# Swapping side chains in a nanobody against a PilZ domain-containing protein

The target is a bacterial PilZ domain-containing protein.

Target sequence: MATLELINLHCHRKRDLTGKDEPRIKVDGVVVWNGVMNKGDDLSLRPTSVEFEGDCQVILDEMHNQNPKQIGAAVTIRESGNPASLHFKTSGAWYEMTFEVAVSPPATTSARRSI

Starting nanobody, numbered sequentially along the chain: QVQLQESGGGLVMTGGSLRLSCAVSGRTSIVKSAAWFRQAPGKEREFVSGMRLSDGNTYSADSVKDRFTISRDKTKNTVYLQMNSLKPEDTAVYYCAAAVVAPSVGWGYEDLYAYWGQGTQVTVSS

Backbone model:
């Protein structure tokens, strides 16, 4: 069991030239964060965390006219041996995400939360 | 691993009211927002109303904002849609959806919502 903690997203280059980008981060196909960014922005992703076993796939999309457009390739995060940051890059767009991975015993939840 | 089950649909006369329920079960602690969508025959599914669960703040489509109210009962893990002053154009299958993100933009983007119910039919007759 491991926890992926998302820390910061930096926009080196926007995909959408005429307005702000609407990036979204997906982990194993599930959107876990979204925002609005311009070139040069840094946004804190905290508190965003995802539990996983073994590995997980991280994708960055940018929304264009309600359609997601994947920026670069999916990146695999493992329990160890990861790079210091992930790069989501094409010829037209470039985002950099920092993160941490913590490996811990299975968590014991002392109280349930409701919706 | 979240399951959603809608109920409360049915046939109602123009001007009437219905309350839809969406029971949320499974790993409910990961759910950060909930929303209602609807799909009329021959049309694309559209956003109706949504709620950020951390603070209860809501957002509704302009077409329904004065007539429909999203709400919740934390003790029952249930989200509701109160629909008043119903019109024939409100006829649709209504879906409950849940996301693990509290959207900052794009409440109507269906792929933000990882979990969906099977839908409940609402039919408004004249």
């Amino acid at each position: 069991m491991a926890t992926l903690e998302l820390i910061n997203l930096h926009c080196h280059r926007k995909r959408d030239l005429t307005g702000k980008d609407e990036p979204r981060i997906k982990v194993d196909g599930v959107v876990v964060w979204n925002g609005v960014m311009n070139k040069g922005d840094d946004l804190s992703l905290r508190p965003t965390s995802v539990e996983f076993e073994g590995d997980c796939q991280v994708i960055l999309d940018e929304m264009h006219n309600q359609n997601p457009k994947q920026i670069g390739a999916a990146v695999t995060i493992r329990e160890s041996g990861n790079p210091a940051s992930l790069h989501f890059k094409t010829s037209g767009a470039w985002y950099e995400m920092t993160f941490e991975v913590a490996v811990s015993p299975p968590a014991t939840t002392s109280a349930r939360r409701s919706i | 691993q979240v399951q959603l089950q809608e109920s409360g649909g049915g046939l109602v006369m123009t001007g009437g009211s219905l309350r839809l329920s969406c029971a949320v079960s499974g790993r409910t602690s990961i759910v950060k927002s909930a929303a209602w969508f609807r799909q009329a025959p021959g049309k694309e599914r559209e956003f109706v109303s949504g709620m950020r669960l951390s603070d209860g703040n809501t957002y509704s489509a302009d077409s329904v904002k004065d007539r429909f109210t999203i709400s919740r009962d934390k003790t029952k893990n249930t989200v509701y849609l109160q629909m008043n002053s119903l019109k024939p154009e409100d006829t649709a299958v209504y879906y409950c959806a849940a996301a693990v993100v509290a959207p900052s933009v794009g409440w109507g983007y269906e792929d933000l919502y990882a979990y969906w119910g099977q839908g409940t039919q609402v039919t408004v007759s004249s």

All structures and binding changes here are computed predictions, not measurements.

## Variant 1: V105N

The starting nanobody serves as the template. Its V105, in CDR3, rests against target E22 and V36 and makes a backbone hydrogen bond to target N34. Carrying V105N, the binder is predicted to attach less firmly.

The variant has no reliable bound pose. Asparagine is close to valine in size but polar, so it probably pays more to shed water and packs less well against target V36. The template keeps valine.

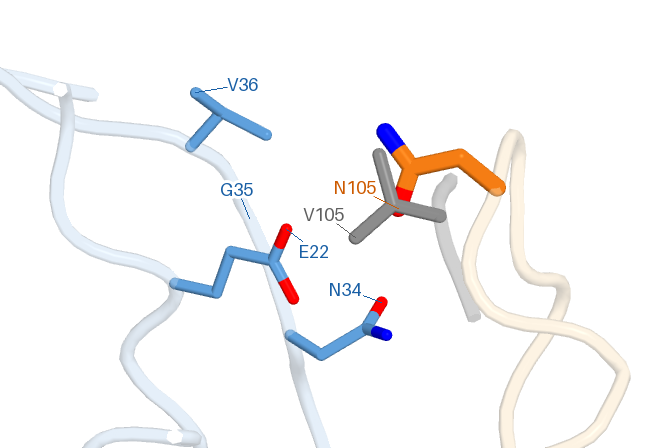
V105N laid onto the template's pose, with the old side chain gray, the new one orange and target E22, N34, G35 and V36 blue. Throughout, dashed lines are the polar contacts of just the one model drawn; the text counts only contacts that most of the models share.

## Variant 2: S29Q

Binder S29, in CDR1, only grazes target R113. Predicted engagement of the target by the S29Q variant is essentially unchanged.

The glutamine finds no lasting partner, and binder N77 stops packing against target I115. A longer polar side chain seems to add little at this edge of the interface, and the swap is not kept.

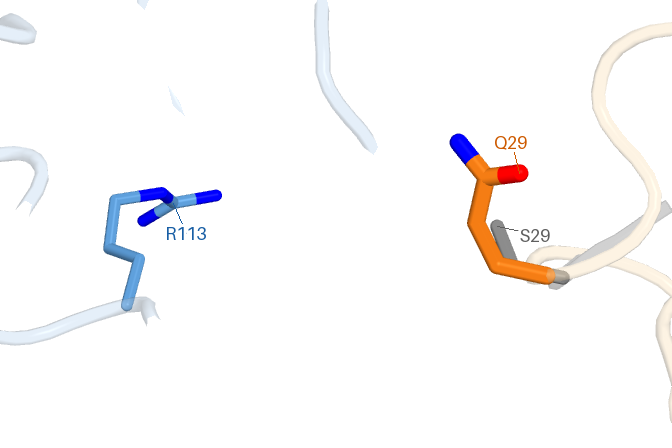
S29Q beside target R113.

## Variant 3: V100L + V105W

Two CDR3 valines are enlarged: V100, which touches target V32, and V105, which lies against target E22 and V36. With V100L + V105W, the binder is expected to bind about as strongly as the template.

L100 meets target V30 instead. W105 spreads over target E22, R24, N34, G35 and M63, keeps the backbone hydrogen bond to N34 and adds a bond to the backbone of G35. Binder S104 also gains packing against target N34. More contact need not improve a prediction, although the two swaps could be offsetting each other. Neither is kept.

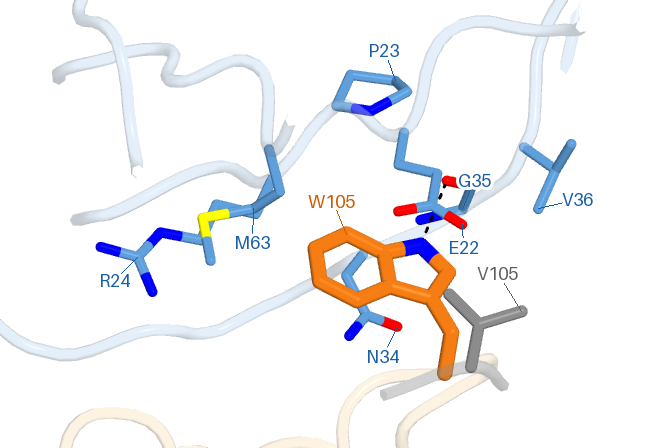
V105W among target E22, R24, N34, G35, V36 and M63.

## Variant 4: T28L + D111M

T28, in CDR1, hydrogen-bonds to the backbone of target R113, while D111, in CDR3, forms a salt bridge with target R24. The binding prediction for T28L + D111M is a large loss.

No dependable complex emerges. Each swap replaces a polar group with a nonpolar side chain that cannot make the same bond, so either could be responsible. The template stays as it is.

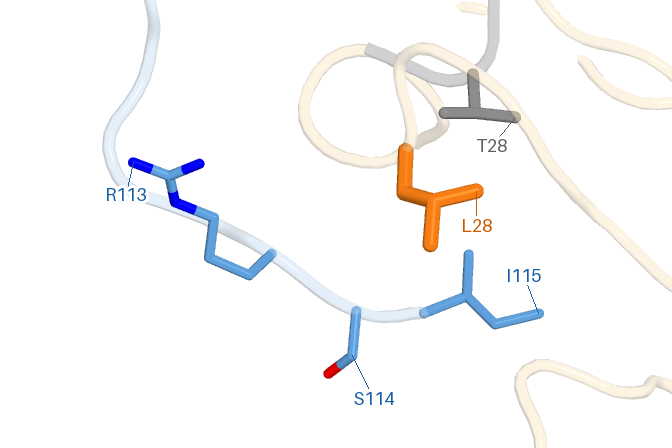
T28L near target R113, S114 and I115.

## Variant 5: S104T

S104, in CDR3, is hydrogen-bonded to target N34 through both backbone and side-chain atoms. Carrying S104T, the binder is predicted to attach with about equal firmness.

Threonine retains only the bond from its backbone. This suggests that the main chain matters more here than the serine hydroxyl does. The swap is not adopted.

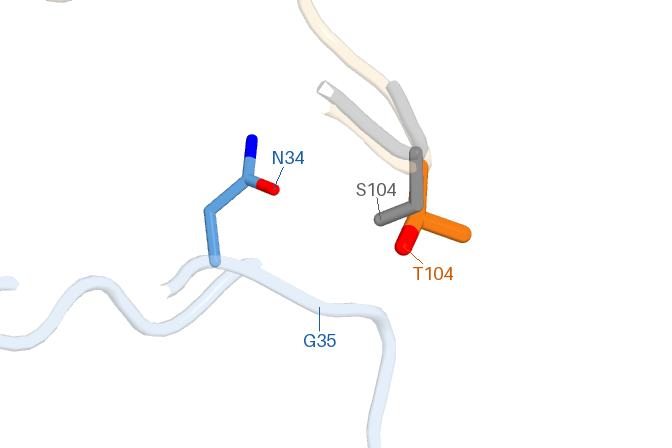
S104T beside target N34 and G35.

## Variant 6: D111Y

Binder D111, the salt-bridge partner of target R24, is now swapped alone. Modelled engagement by the D111Y variant wanes sharply.

The binder can no longer be placed with confidence. Tyrosine is bulky and uncharged, so the likely cause is the lost pairing with the positive arginine, perhaps made worse by crowding. The aspartate stays.

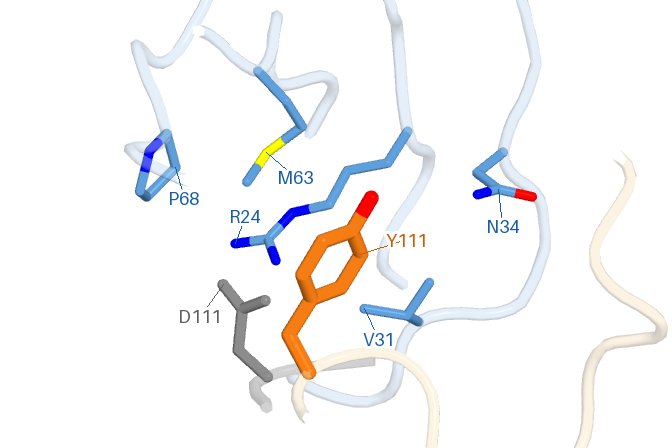
D111Y with target R24, V31, N34, M63 and P68.

## Variant 7: L112K

L112, in CDR3, makes a hydrophobic contact with target V31. The L112K binder is predicted to bind far more weakly than the template.

Its pose is uncertain. Lysine would bring a charge against a nonpolar valine and near the positive target R24, both plausible penalties. The swap is dropped.

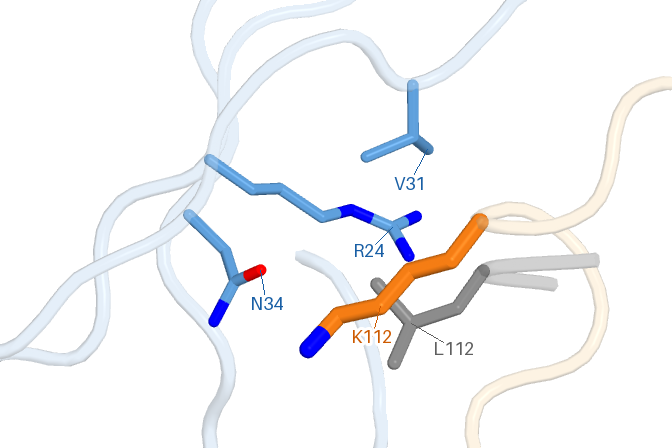
L112K near target R24, V31 and N34.

## Variant 8: V100T + Y109R

Binder V100 sits against target V32. Y109, also in CDR3, hydrogen-bonds to target E22 and leans on target M63 and Q66. For V100T + Y109R, the computed result is a large loss of binding.

There is no trustworthy pose to inspect. Threonine puts a hydroxyl into a nonpolar contact, and arginine gives up the aromatic ring while adding positive charge near target R24. Either might do the damage, and neither is carried forward.

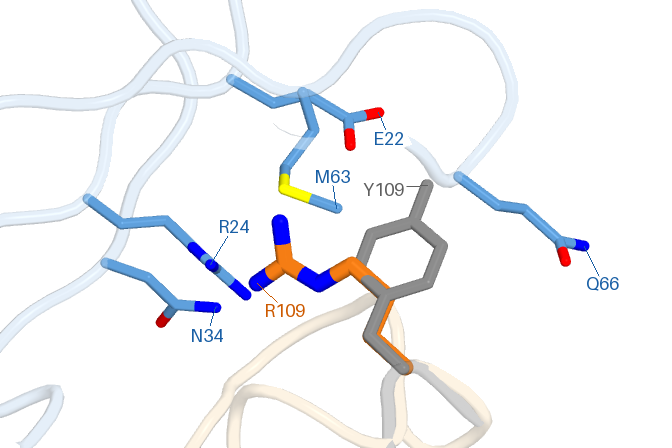
Y109R laid onto the template's pose, with target E22, R24, N34, M63 and Q66.

## Variant 9: L112S

Binder L112, which covers target V31, is exchanged for a small, neutral residue. Carrying L112S, the binder is expected to attach much less firmly.

Again no convincing pose is found. Since uncharged serine also fares badly, charge alone is unlikely to explain the lysine result. What both swaps remove is leucine's hydrophobic packing, which the template retains.

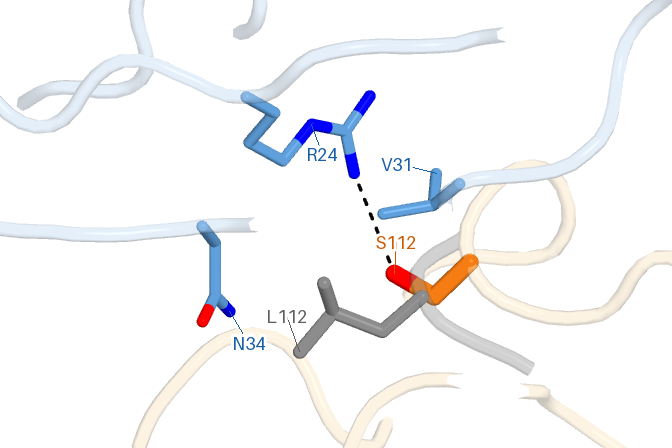
L112S near target R24, V31 and N34.

## Variant 10: L53T + D111V

L53, in CDR2, touches I115 at the end of the target chain, and binder D111 pairs with target R24. Predicted engagement by the L53T + D111V variant falls steeply.

The bound arrangement is unresolved. Valine is compact but uncharged, which fits a need for the salt bridge, though threonine may also weaken the packing around target I115. The template is unchanged.

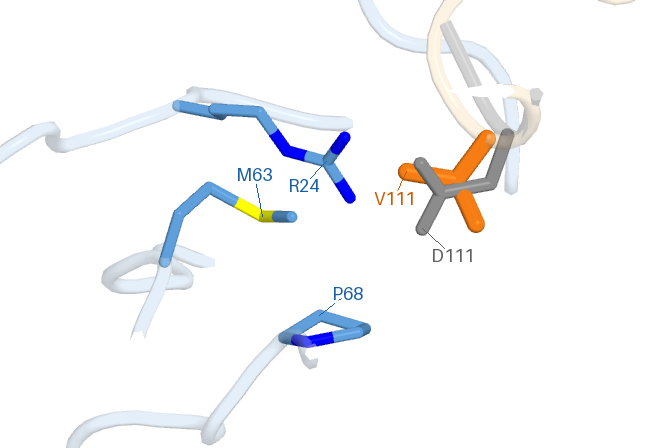
D111V laid onto the template's pose, with target R24, M63 and P68.

## Variant 11: Y109W + D111N

Both swaps are chemically conservative. Binder Y109 contacts target E22, M63 and Q66, close to the bridge between binder D111 and target R24. The binding prediction for Y109W + D111N is a large loss.

This variant also lacks a reliable pose. Asparagine keeps aspartate's shape without its charge, pointing once more to the salt bridge, but the larger tryptophan ring may share the blame. Both swaps are set aside.

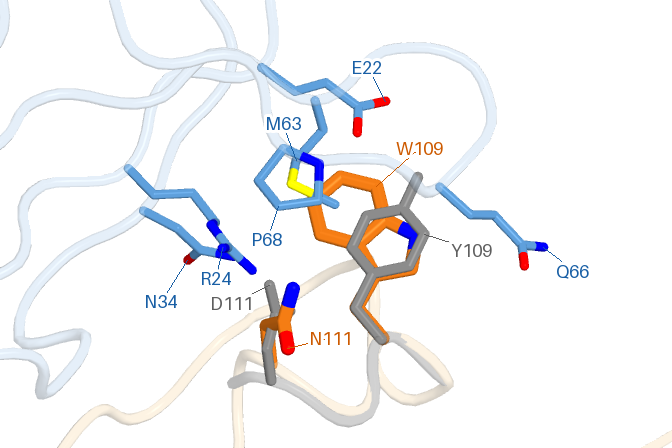
Y109W + D111N laid onto the template's pose, with target E22, R24, N34, M63, Q66 and P68.

## Variant 12: N57I + V101A

N57, in CDR2, has no persistent contact with the target, while V101, in CDR3, lies on target V32 and W33. Carrying N57I + V101A, the binder is predicted to attach more firmly.

I57 likewise finds no partner, and A101 sits against target V31 and V32. Binder N77 and V105 lose their packing against target I115 and E22, respectively, and binder S104 loses its backbone bond to target N34. Alanine may let the loop settle more easily on the target strand, but the contacts do not clearly explain the gain, and neither swap is tested alone. This variant becomes the template.

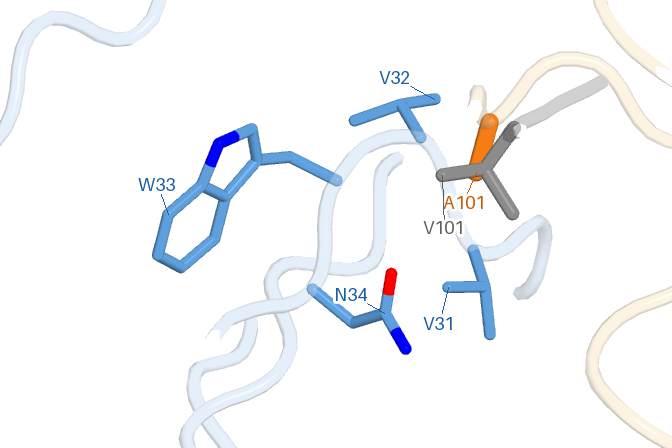
V101A against target V31, V32, W33 and N34.

## Variant 13: R27N + V105N

R27, in CDR1, forms a salt bridge with target E51. Binder V105 touches target V36 and bonds through its backbone to target N34. Relative to the new template, modelled engagement by the R27N + V105N variant drops sharply.

No pose is well supported. V105N was already unfavorable alone, and removing the charge pair plausibly adds to the cost, although its share is unknown. Neither swap is kept.

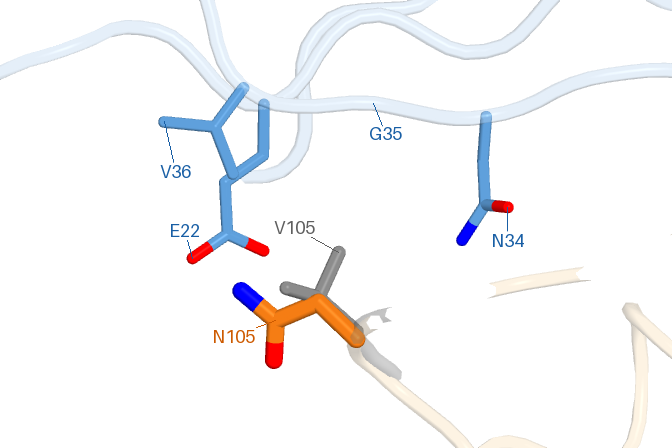
V105N laid onto the template's pose, with target E22, N34, G35 and V36.

## Variant 14: P103I

P103, in CDR3, makes only glancing contact with target N34. The P103I binder is predicted to bind more strongly than the template.

Isoleucine touches that residue just as lightly, but neighboring S104 regains backbone hydrogen bonding with it, and binder N77 again meets target I115. The benefit is probably indirect: removing proline's ring may free the loop to align with the target strand. P103I joins the template.

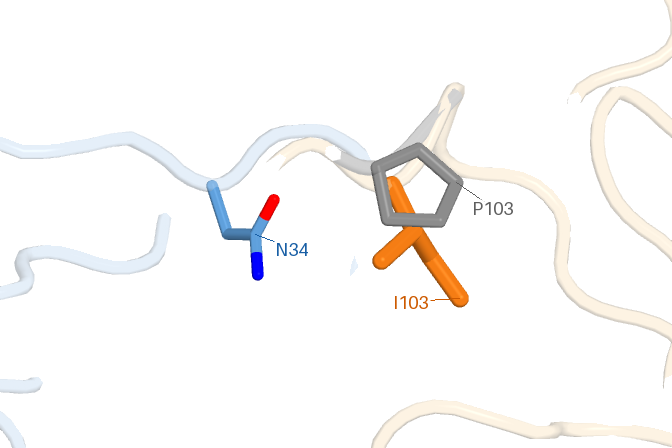
P103I beside target N34.

## Variant 15: T28L + S104Q

Binder T28 hydrogen-bonds to the backbone of target R113, and binder S104 to target N34. For T28L + S104Q, the computed result is a gain in binding.

L28 packs against target R113 and I115 and bonds through its backbone to target R112, which binder S29 and V31 now also engage. Q104 keeps the backbone bond and lies along target N34 and G35. In exchange, binder S29 and N77 lose packing against target R113 and I115, respectively, and binder K74 loses its bond to target S114.

Better packing at either site could explain the gain. Because T28L is tolerated here, D111M is the likelier cause of the loss in variant 4. Both swaps enter the template.

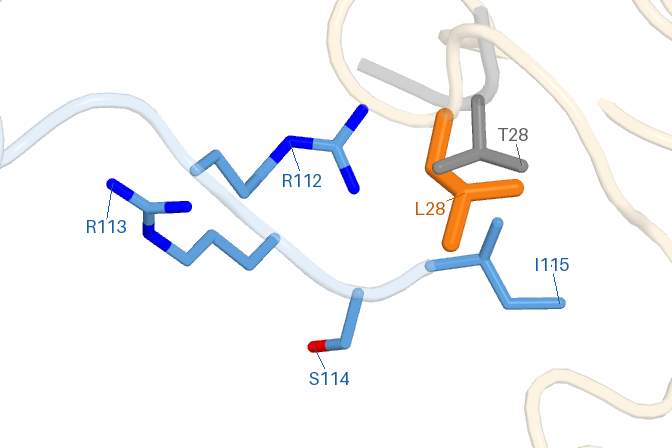
T28L with target R112, R113, S114 and I115.

## Variant 16: L112Y

In this template, binder L112 nestles against target R24 and V31. Carrying L112Y, the binder is expected to attach far less firmly.

Tyrosine touches the same residues, so the contacts do not explain the loss. Taken with the lysine and serine results, it suggests a site that needs leucine's particular size and nonpolar character. Leucine stays.

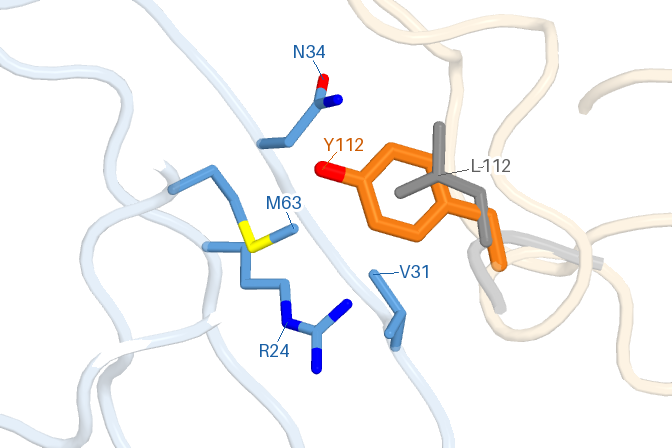
L112Y with target R24, V31, N34 and M63.

## Variant 17: L53W + Q104Y

Binder L53 rests on target I115, and binder Q104 on target N34 and G35. Predicted engagement by the L53W + Q104Y variant weakens greatly.

W53 makes no stable contact, and Y104 keeps only the backbone bond to target N34. Binder V105 picks up target G35, but binder V24 and L28 let go of target I115, and L28 loses its bond to target R112. Tryptophan may be displacing the target's tail, though the tyrosine could also contribute. The template stands.

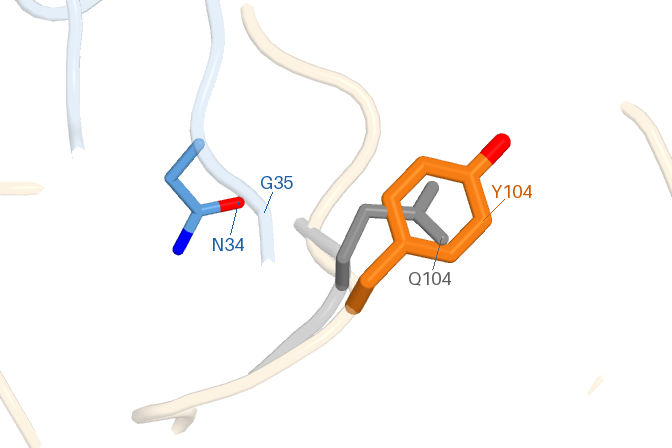
Q104Y beside target N34 and G35.

## The resulting design

The best design is variant 15, which carries T28L + N57I + V101A + P103I + S104Q and is predicted to bind far better than the starting nanobody.

Final sequence: QVQLQESGGGLVMTGGSLRLSCAVSGRLSIVKSAAWFRQAPGKEREFVSGMRLSDGITYSADSVKDRFTISRDKTKNTVYLQMNSLKPEDTAVYYCAAAVAAIQVGWGYEDLYAYWGQGTQVTVSS

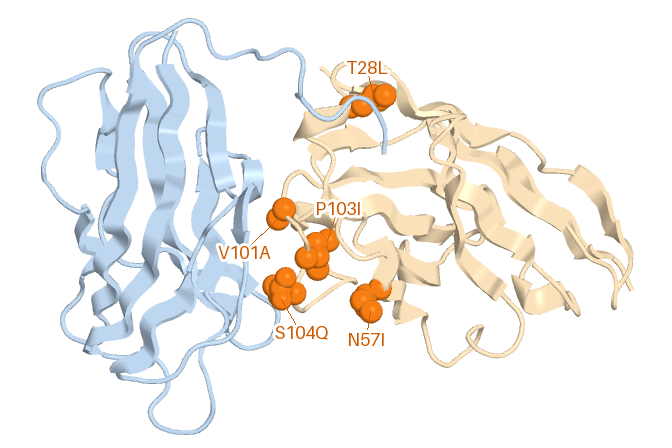
The final complex, with the target pale blue, the binder pale orange and the side chains that differ from the start as orange spheres.

## What this target wants

The predictions favor a CDR3 that lies along the target strand from V30 to N34. The clearest preferences are for binder D111, whose negative charge pairs with target R24, and binder L112, whose aliphatic side chain covers target R24 and V31. Nonpolar residues at binder positions 100, 101 and 105 extend this surface, and Y109 rests on target M63 and Q66. Isoleucine is preferred to proline at binder position 103, while position 104 can make its backbone bond to target N34 with several different side chains.

A second patch holds the target's tail, R112 to I115. The favored design surrounds target I115 with aliphatic binder residues V24, L28 and L53, and offers CDR1 backbone bonds to target R112. Nearby, binder R27 pairs with target E51.

The predictions argue against removing the charge at binder position 111, putting a charged, small polar or aromatic residue at 112, or placing asparagine at 105. Replacing binder R27, L53 or Y109 also looks risky, although that evidence comes only from paired swaps.